Substitutions in a nanobody against a YlxR domain protein

The starting design was a nanobody modelled against a YlxR domain-containing protein from Micrococcaceae, lying across a site made mostly of loops. Nothing was measured at the bench: the structures and the effects on binding were all computed.

Target sequence: MVPVRTCIGCRREVAQDKAIRLALTAAQNAEPAPPLVVWDTDRALPGRGAWLHRQRECLETALKRKAFNRAFRRTVDPRTLELHDIIGTDG

Starting design: EVQLLESGGGEVQPGGSLRLSCAASGSSISNGLMSWYRQAPGKQREWVSTIYRNGSTRYAESVKGRFTISRDNAKNTLYLQMSSLRAEDTAVYYCARIEIVYGPGSRYYDYWGQGTLVTVKP

A model of the two together, with the target as the first chain:
């Protein structure tokens, strides 16, 4: 069975195998910079996660609406996310 | 391997200007997240500015309007143009790169330069 998640971009349900997990990294984490949001392609990073359809529209909507801050319940930096980073990872 | 080498630091008067450079080798600066940090004596290192792969930029509130981050992809060099310098800008400035390798077992690397000293004196 495949879990069902909520996409933070469009806010609709998505099967986990059709979505990508997002997580925070502490790399270059110095004040006042917020932690970076990264693709968690292995679903291995600790802490709170969020989920997104592998679609440009969902990523763009999440960026415009500050959906990442809401999902992680803090100020975060999602600006390094690009869809081409994960092309070929949805196996 | 990725190497980062800062230059352009020195002494300046308050209100003066300096341009810092960070020459990169071993990877293209346009393929990674590039940042400037600084550390004043006795203080924690603080973030100054970032330029993202798509060219967008961000600045710490303390430097907005006075500092400009930029890059020259042909020279593989990151810049920080500093103007309206103040005593509190005195610090060692570091160039940094975050590289994320996605795939099975995603890996996160950070690379740092040695730093260049900026001293703002009366």

Residues are numbered sequentially along each chain, not by an antibody scheme. The binder's third variable loop, CDR3, lay along a target strand and the loop after it. Its Tyr102 and Tyr108 hydrogen-bonded to the backbone of target Trp39, and the residues between them reached target Thr41 and Asp42. In CDR2, Tyr52, Arg53 and Arg58 faced a largely acidic target stretch from Asp77 to Asp85. Leu33 of CDR1 rested on target Leu36, while framework residues Tyr37 and Trp47 met target Ala30 and Ala33. Each round altered the best binder so far, called the working design, and was judged against it.

Round 1 combined Ile98→Gly and Tyr102→Gly, and the bottom line was far poorer predicted binding. Ile98 had packed against target Ala27 and Leu36, and Tyr102 against target Trp39 and Asp85. The variant could not be placed reliably on the target. Glycine removes the side chain and loosens the backbone, and either effect, at either position, could have been responsible.

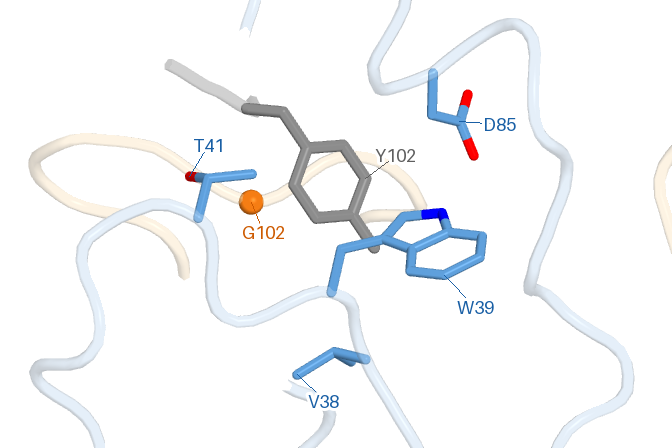
Tyr102→Gly laid onto the earlier pose, with the old residue in gray, the new in orange, and target Val38, Trp39, Thr41 and Asp85 in blue. Each close-up shows one of several predicted models, with close polar atoms joined by dashes; some don't hold up in repeat predictions, and the text doesn't count them.

Round 2 paired Arg97→Gln with Gly105→Thr. What this did to predicted binding was essentially nothing. Position 97 had no lasting contact with the target in either form. Thr105 only grazed target Asp42, to which the glycine backbone had hydrogen-bonded, and binder Ile100 came off target Val38. Neither contact seemed essential, and the starting design was retained.

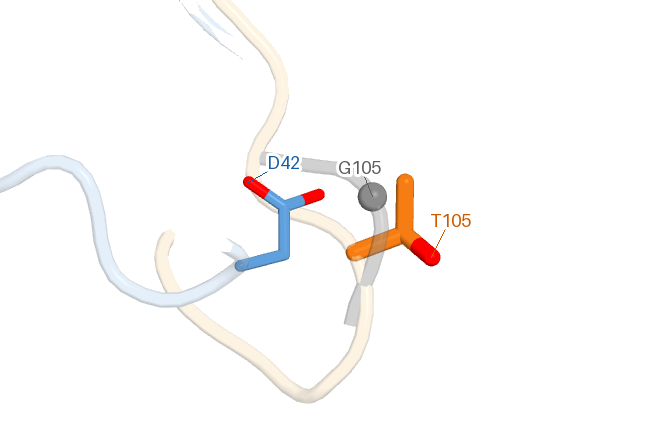
Gly105→Thr beside target Asp42.

Round 3 added Ser106→Thr, which was predicted to make binding tighter. The serine had hydrogen-bonded to target Thr41 and, through its backbone, to Asp42. Threonine instead bonded to the backbone of target Trp39 and packed against Val38 and Leu45. It keeps a hydroxyl and adds a methyl group, which probably suited a spot where polar backbone adjoined nonpolar side chains. Elsewhere, binder Trp47 gained a backbone hydrogen bond with target Glu31, and binder Tyr108 left target Val38. Thr106 was carried forward.

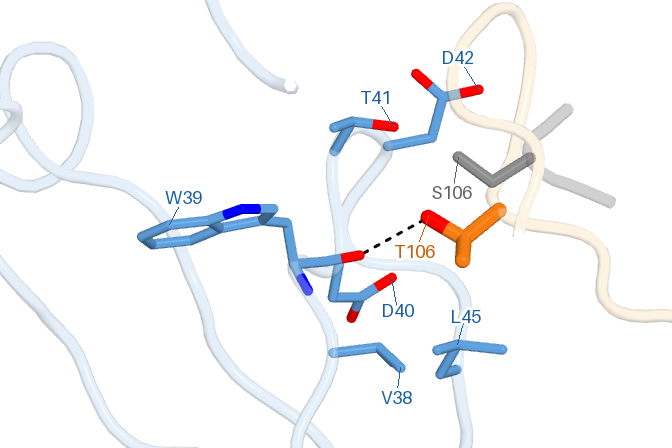
Ser106→Thr among target Val38, Trp39, Thr41, Asp42 and Leu45.

Round 4 tried Asp110→Gln, and the upshot was about the same predicted binding. The aspartate had held no steady contact, and the glutamine merely brushed target Asn29. Removing a charge at this edge of the interface apparently mattered little, and the working design stayed as it was.

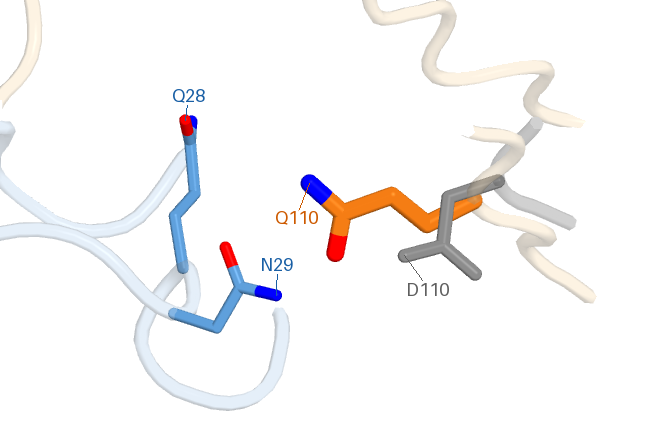
Asp110→Gln near target Gln28 and Asn29.

Round 5 made Tyr52→Val and Ile98→Val, whose computed effect was to reduce binding sharply. Tyr52 had hydrogen-bonded to target Asp77 and lain against Asp77, Arg79 and Thr80, while Ile98 had touched target Ala27, Gln28 and Leu36. No dependable complex emerged. Valine lacks tyrosine's ring and hydroxyl and is one carbon smaller than isoleucine, so both sites may have been underfilled.

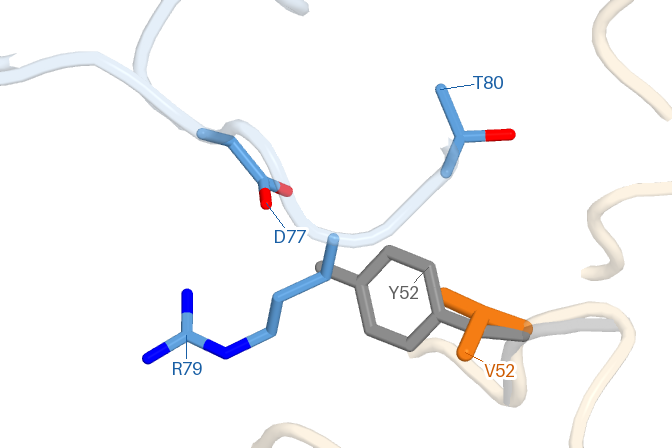
Tyr52→Val laid onto the earlier pose, with target Asp77, Arg79 and Thr80.

Round 6 introduced Leu33→Arg and Arg58→Glu, which were predicted to make binding much weaker. The first put a charge where leucine had met the nonpolar target Leu36. The second reversed a charge that had formed a salt bridge with target Asp77, although it had also sat near the positive target Arg79. Either could have hurt, but the variant's placement was too uncertain to say how.

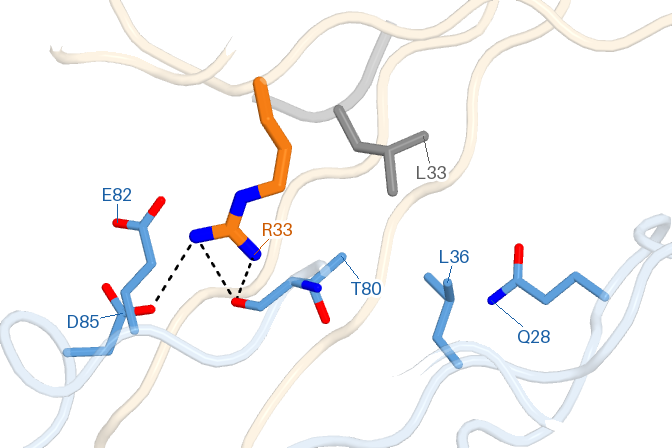
Leu33→Arg with target Gln28, Leu36, Thr80, Glu82 and Asp85.

Round 7 tested Pro104→Arg, and in sum predicted binding was unaffected. The proline had only skimmed target Asp42, and the arginine found no steady partner. A nearby acid was evidently not enough to produce a salt bridge, and the proline stayed.

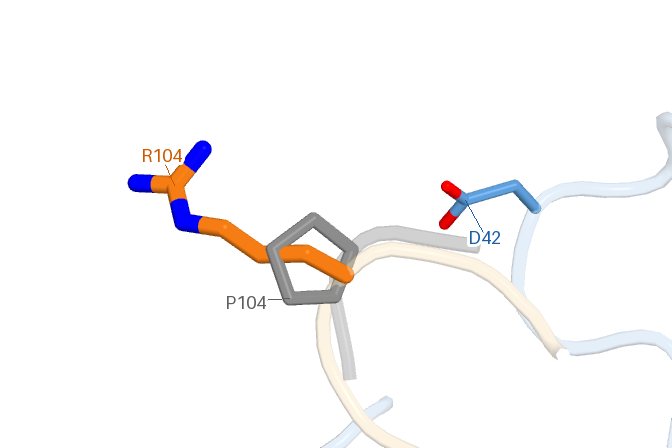
Pro104→Arg near target Asp42.

Round 8 joined Arg53→Lys to Ile100→Met. What the pair did to modelled binding was reduce it greatly. Arg53 had hydrogen-bonded to the backbone of target Thr80, leaned on Glu82 and formed a salt bridge with Asp85, and Ile100 had rested on target Val38. The variant had no trustworthy bound arrangement. Lysine keeps the charge but lacks arginine's broad array of hydrogen-bond donors, a possible cause that could not be separated from the effect of the more flexible methionine.

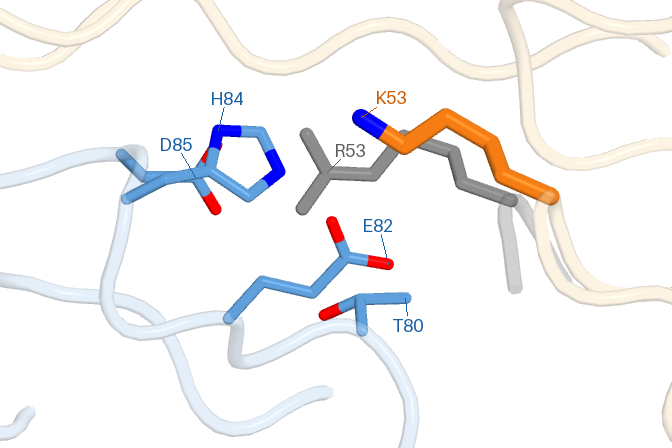
Arg53→Lys facing target Thr80, Glu82, His84 and Asp85.

Round 9 added Asn54→Ser, which was expected to leave binding about the same. A backbone hydrogen bond to target Glu82 dwindled to a light touch, while binder Arg53 gained a salt bridge with that glutamate. The changes may have offset each other, and the serine was not kept.

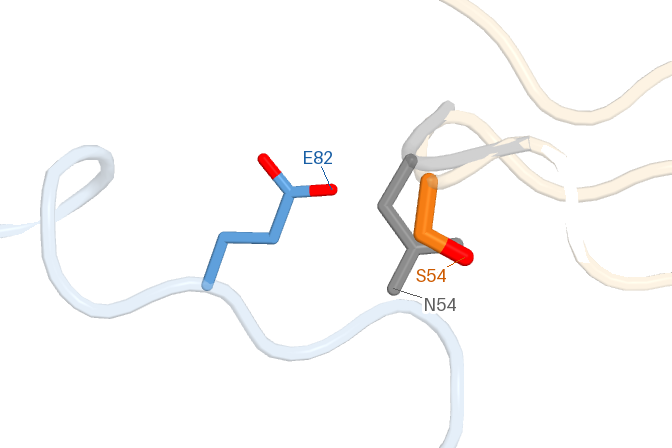
Asn54→Ser beside target Glu82.

Round 10 combined Tyr102→Gly and Pro104→Ser, and the verdict was poorer predicted binding. Gly102 lost the tyrosine's hold on target Trp39 and scarcely reached Asp85, while position 104 traded a faint contact with target Asp42 for one with Thr41. Binder Ile100 and Thr106 both left target Val38, and Thr106 lost its bond to target Trp39. The tyrosine may therefore have helped seat the whole loop, though losing the proline could have contributed.

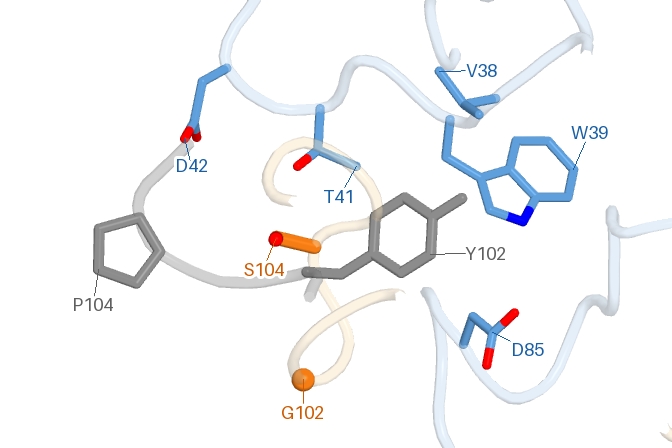
Tyr102→Gly and Pro104→Ser with target Val38, Trp39, Thr41, Asp42 and Asp85.

Round 11 made Arg53→Tyr alone, and its effect was to cut predicted binding severely. The salt bridge to target Asp85 and the hydrogen bond to target Thr80 disappeared, leaving only a glancing contact with target Glu82. Binder Leu33 picked up target Thr80, but binder Trp47 lost its bond to target Glu31. A neutral ring seemed a poor replacement for a positive group among acids.

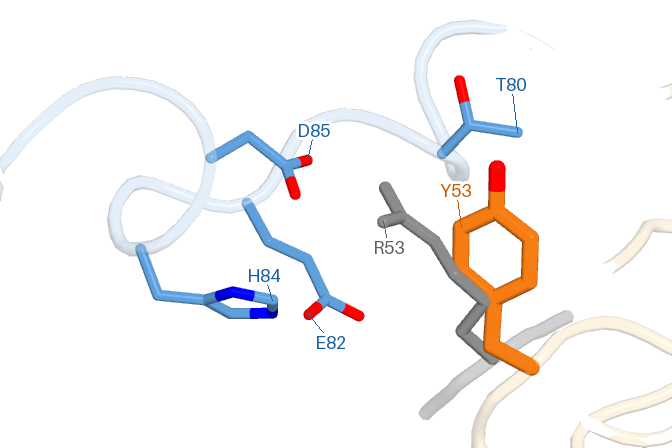
Arg53→Tyr facing target Thr80, Glu82, His84 and Asp85.

Round 12 introduced Tyr52→Glu, which was predicted to make binding far weaker. No reliable placement was found, so the reason had to be inferred from the old contacts. Glutamate removed the ring that had covered target Asp77, Arg79 and Thr80, and its charge may also have repelled Asp77. Loss of the ring would fit the valine variant too.

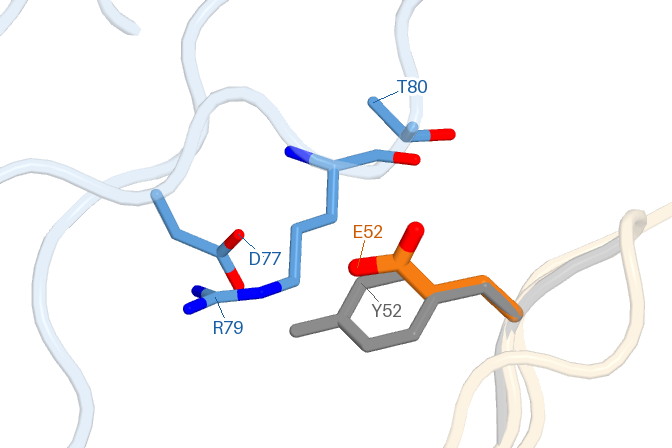
Tyr52→Glu laid onto the earlier pose, with target Asp77, Arg79 and Thr80.

Round 13 paired Tyr52→Glu with Gly105→Thr, and the bottom line was much poorer predicted binding. Gly105 had offered a backbone hydrogen bond to target Asp42, but the new complex was too uncertain to read. The glutamate alone had been enough for a large loss, and the threonine did not rescue it.

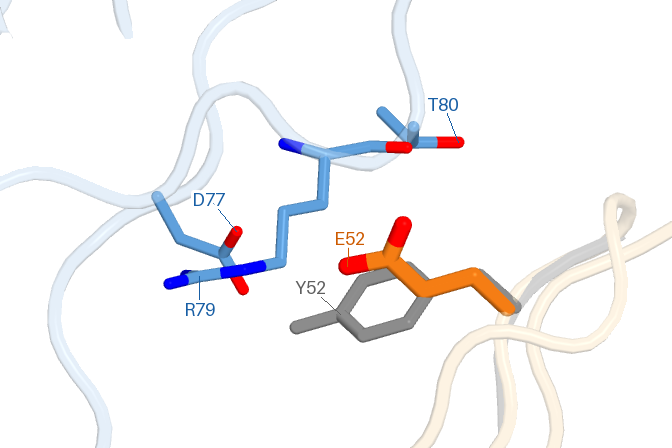
Tyr52→Glu from the paired variant, laid onto the earlier pose beside target Asp77, Arg79 and Thr80.

Round 14 tried Tyr102→Asn. What it did to computed binding was reduce it drastically. The tyrosine had spanned target Trp39 and Asp85, and the variant settled into no convincing pose. Asparagine can hydrogen-bond but probably lacked the necessary reach and flat surface. The contacts did not explain why the glycine variant of round 10 had suffered less.

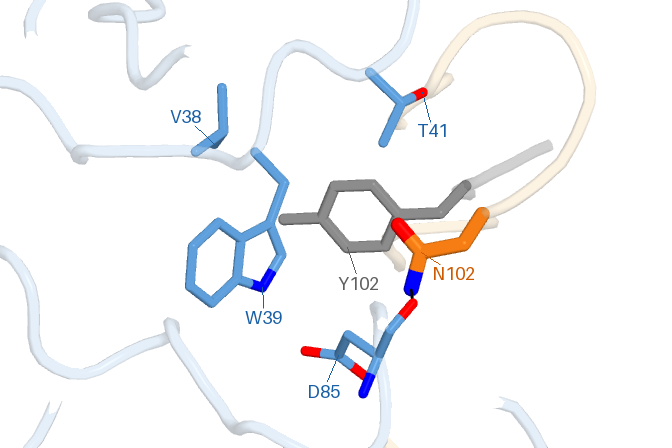
Tyr102→Asn with target Val38, Trp39, Thr41 and Asp85.

Round 15 added Leu33→Tyr and Ile100→Tyr, which together were predicted to weaken binding greatly. The original side chains had fitted against target Leu36 and Val38, respectively. Larger rings may have crowded this nonpolar patch, but there was no dependable structure to confirm it, and neither substitution was tested alone.

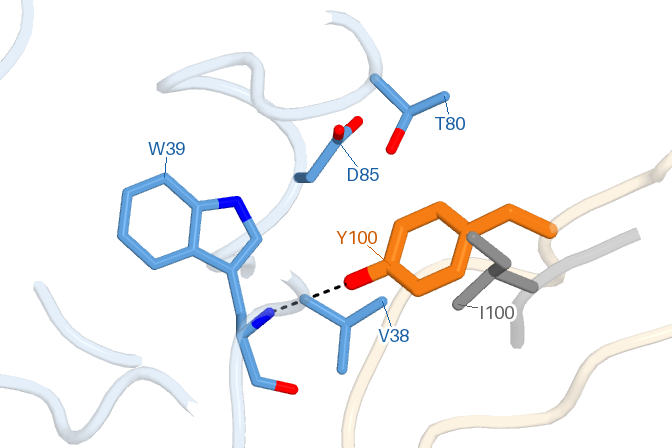
Ile100→Tyr with target Val38, Trp39, Thr80 and Asp85.

Round 16 combined Leu33→Val and Asp110→Gln, and the upshot was improved predicted binding. Val33 kept the contact with target Leu36 and added Thr80, while Gln110 packed against target Gln28, where the aspartate had made no steady contact. Binder Tyr37 and Arg45 gained target Ala33 and Ala30, respectively, and binder Arg53 gained a further hydrogen bond to target Thr80 while leaving Glu82. Since Gln110 alone had been neutral, the gain probably needed the smaller valine, which may have let the surfaces settle closer. Both substitutions were carried forward.

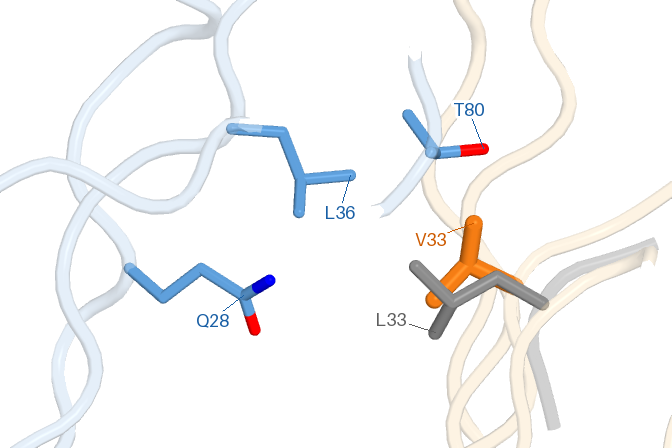
Leu33→Val with target Gln28, Leu36 and Thr80.

Round 17 made Gly32→Ser and Gly105→Ser, whose effect was to improve predicted binding. Position 32 had no steady target contact before or after. Ser105 kept the backbone hydrogen bond that the glycine by then made to target Thr41, and added packing against target Asp42. Binder Pro104 also gained a backbone bond to target Thr41, and binder Tyr37 reached target Pro32, while binder Arg45 and Ile100 lost their packing. The contacts pointed toward position 105, but Ser32 might have helped by steadying CDR1. Both were kept.

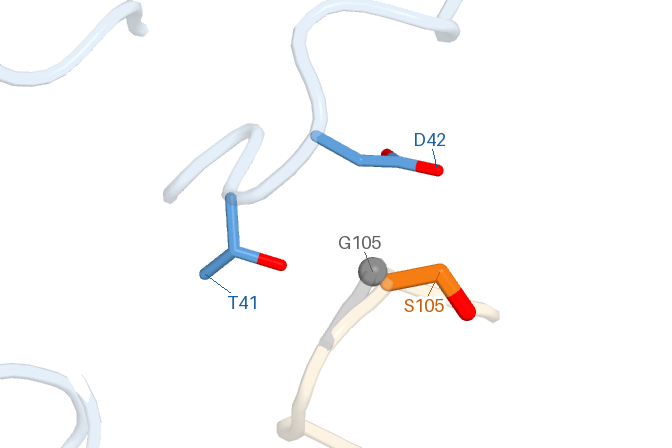
Gly105→Ser beside target Thr41 and Asp42.

The best design overall thus carried Gly32→Ser, Leu33→Val, Gly105→Ser, Ser106→Thr and Asp110→Gln. It was predicted to bind far better than the start, with a confidently modelled interface.

Final design: EVQLLESGGGEVQPGGSLRLSCAASGSSISNSVMSWYRQAPGKQREWVSTIYRNGSTRYAESVKGRFTISRDNAKNTLYLQMSSLRAEDTAVYYCARIEIVYGPSTRYYQYWGQGTLVTVKP

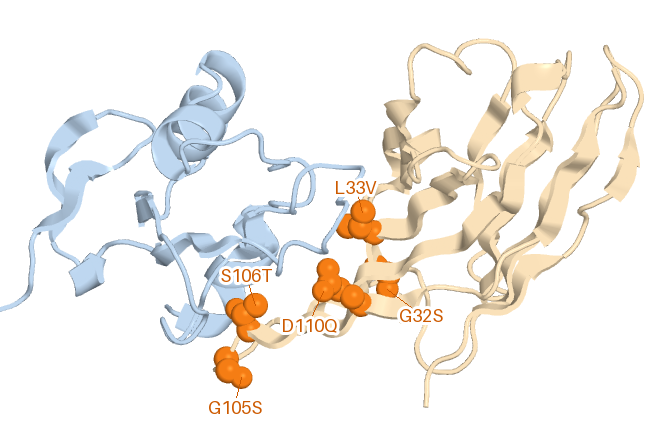
The whole final complex, with the target pale blue, the binder pale orange and the side chains that differ from the start as orange spheres.

For this target, the predictions favored a binder built on three anchors. These were Tyr52, with its ring and hydroxyl against target Asp77, Arg79 and Thr80; Arg53, offering charge and hydrogen bonds to target Asp85 and Thr80; and Tyr102, spanning target Trp39 and Asp85. Every variant that replaced one of them fared worse.

Around the anchors, the predictions favored compact side chains: valine at binder position 33 against target Leu36, threonine at 106 against target Trp39 and Leu45, and serine at 105 beside target Asp42, tested only together with Ser32. Binder positions 54, 97, 104 and 110 tolerated change. On the weaker evidence of paired substitutions, the things to avoid were bulky or charged residues at 33, an acid at 58, and replacement of the isoleucines at 98 and 100.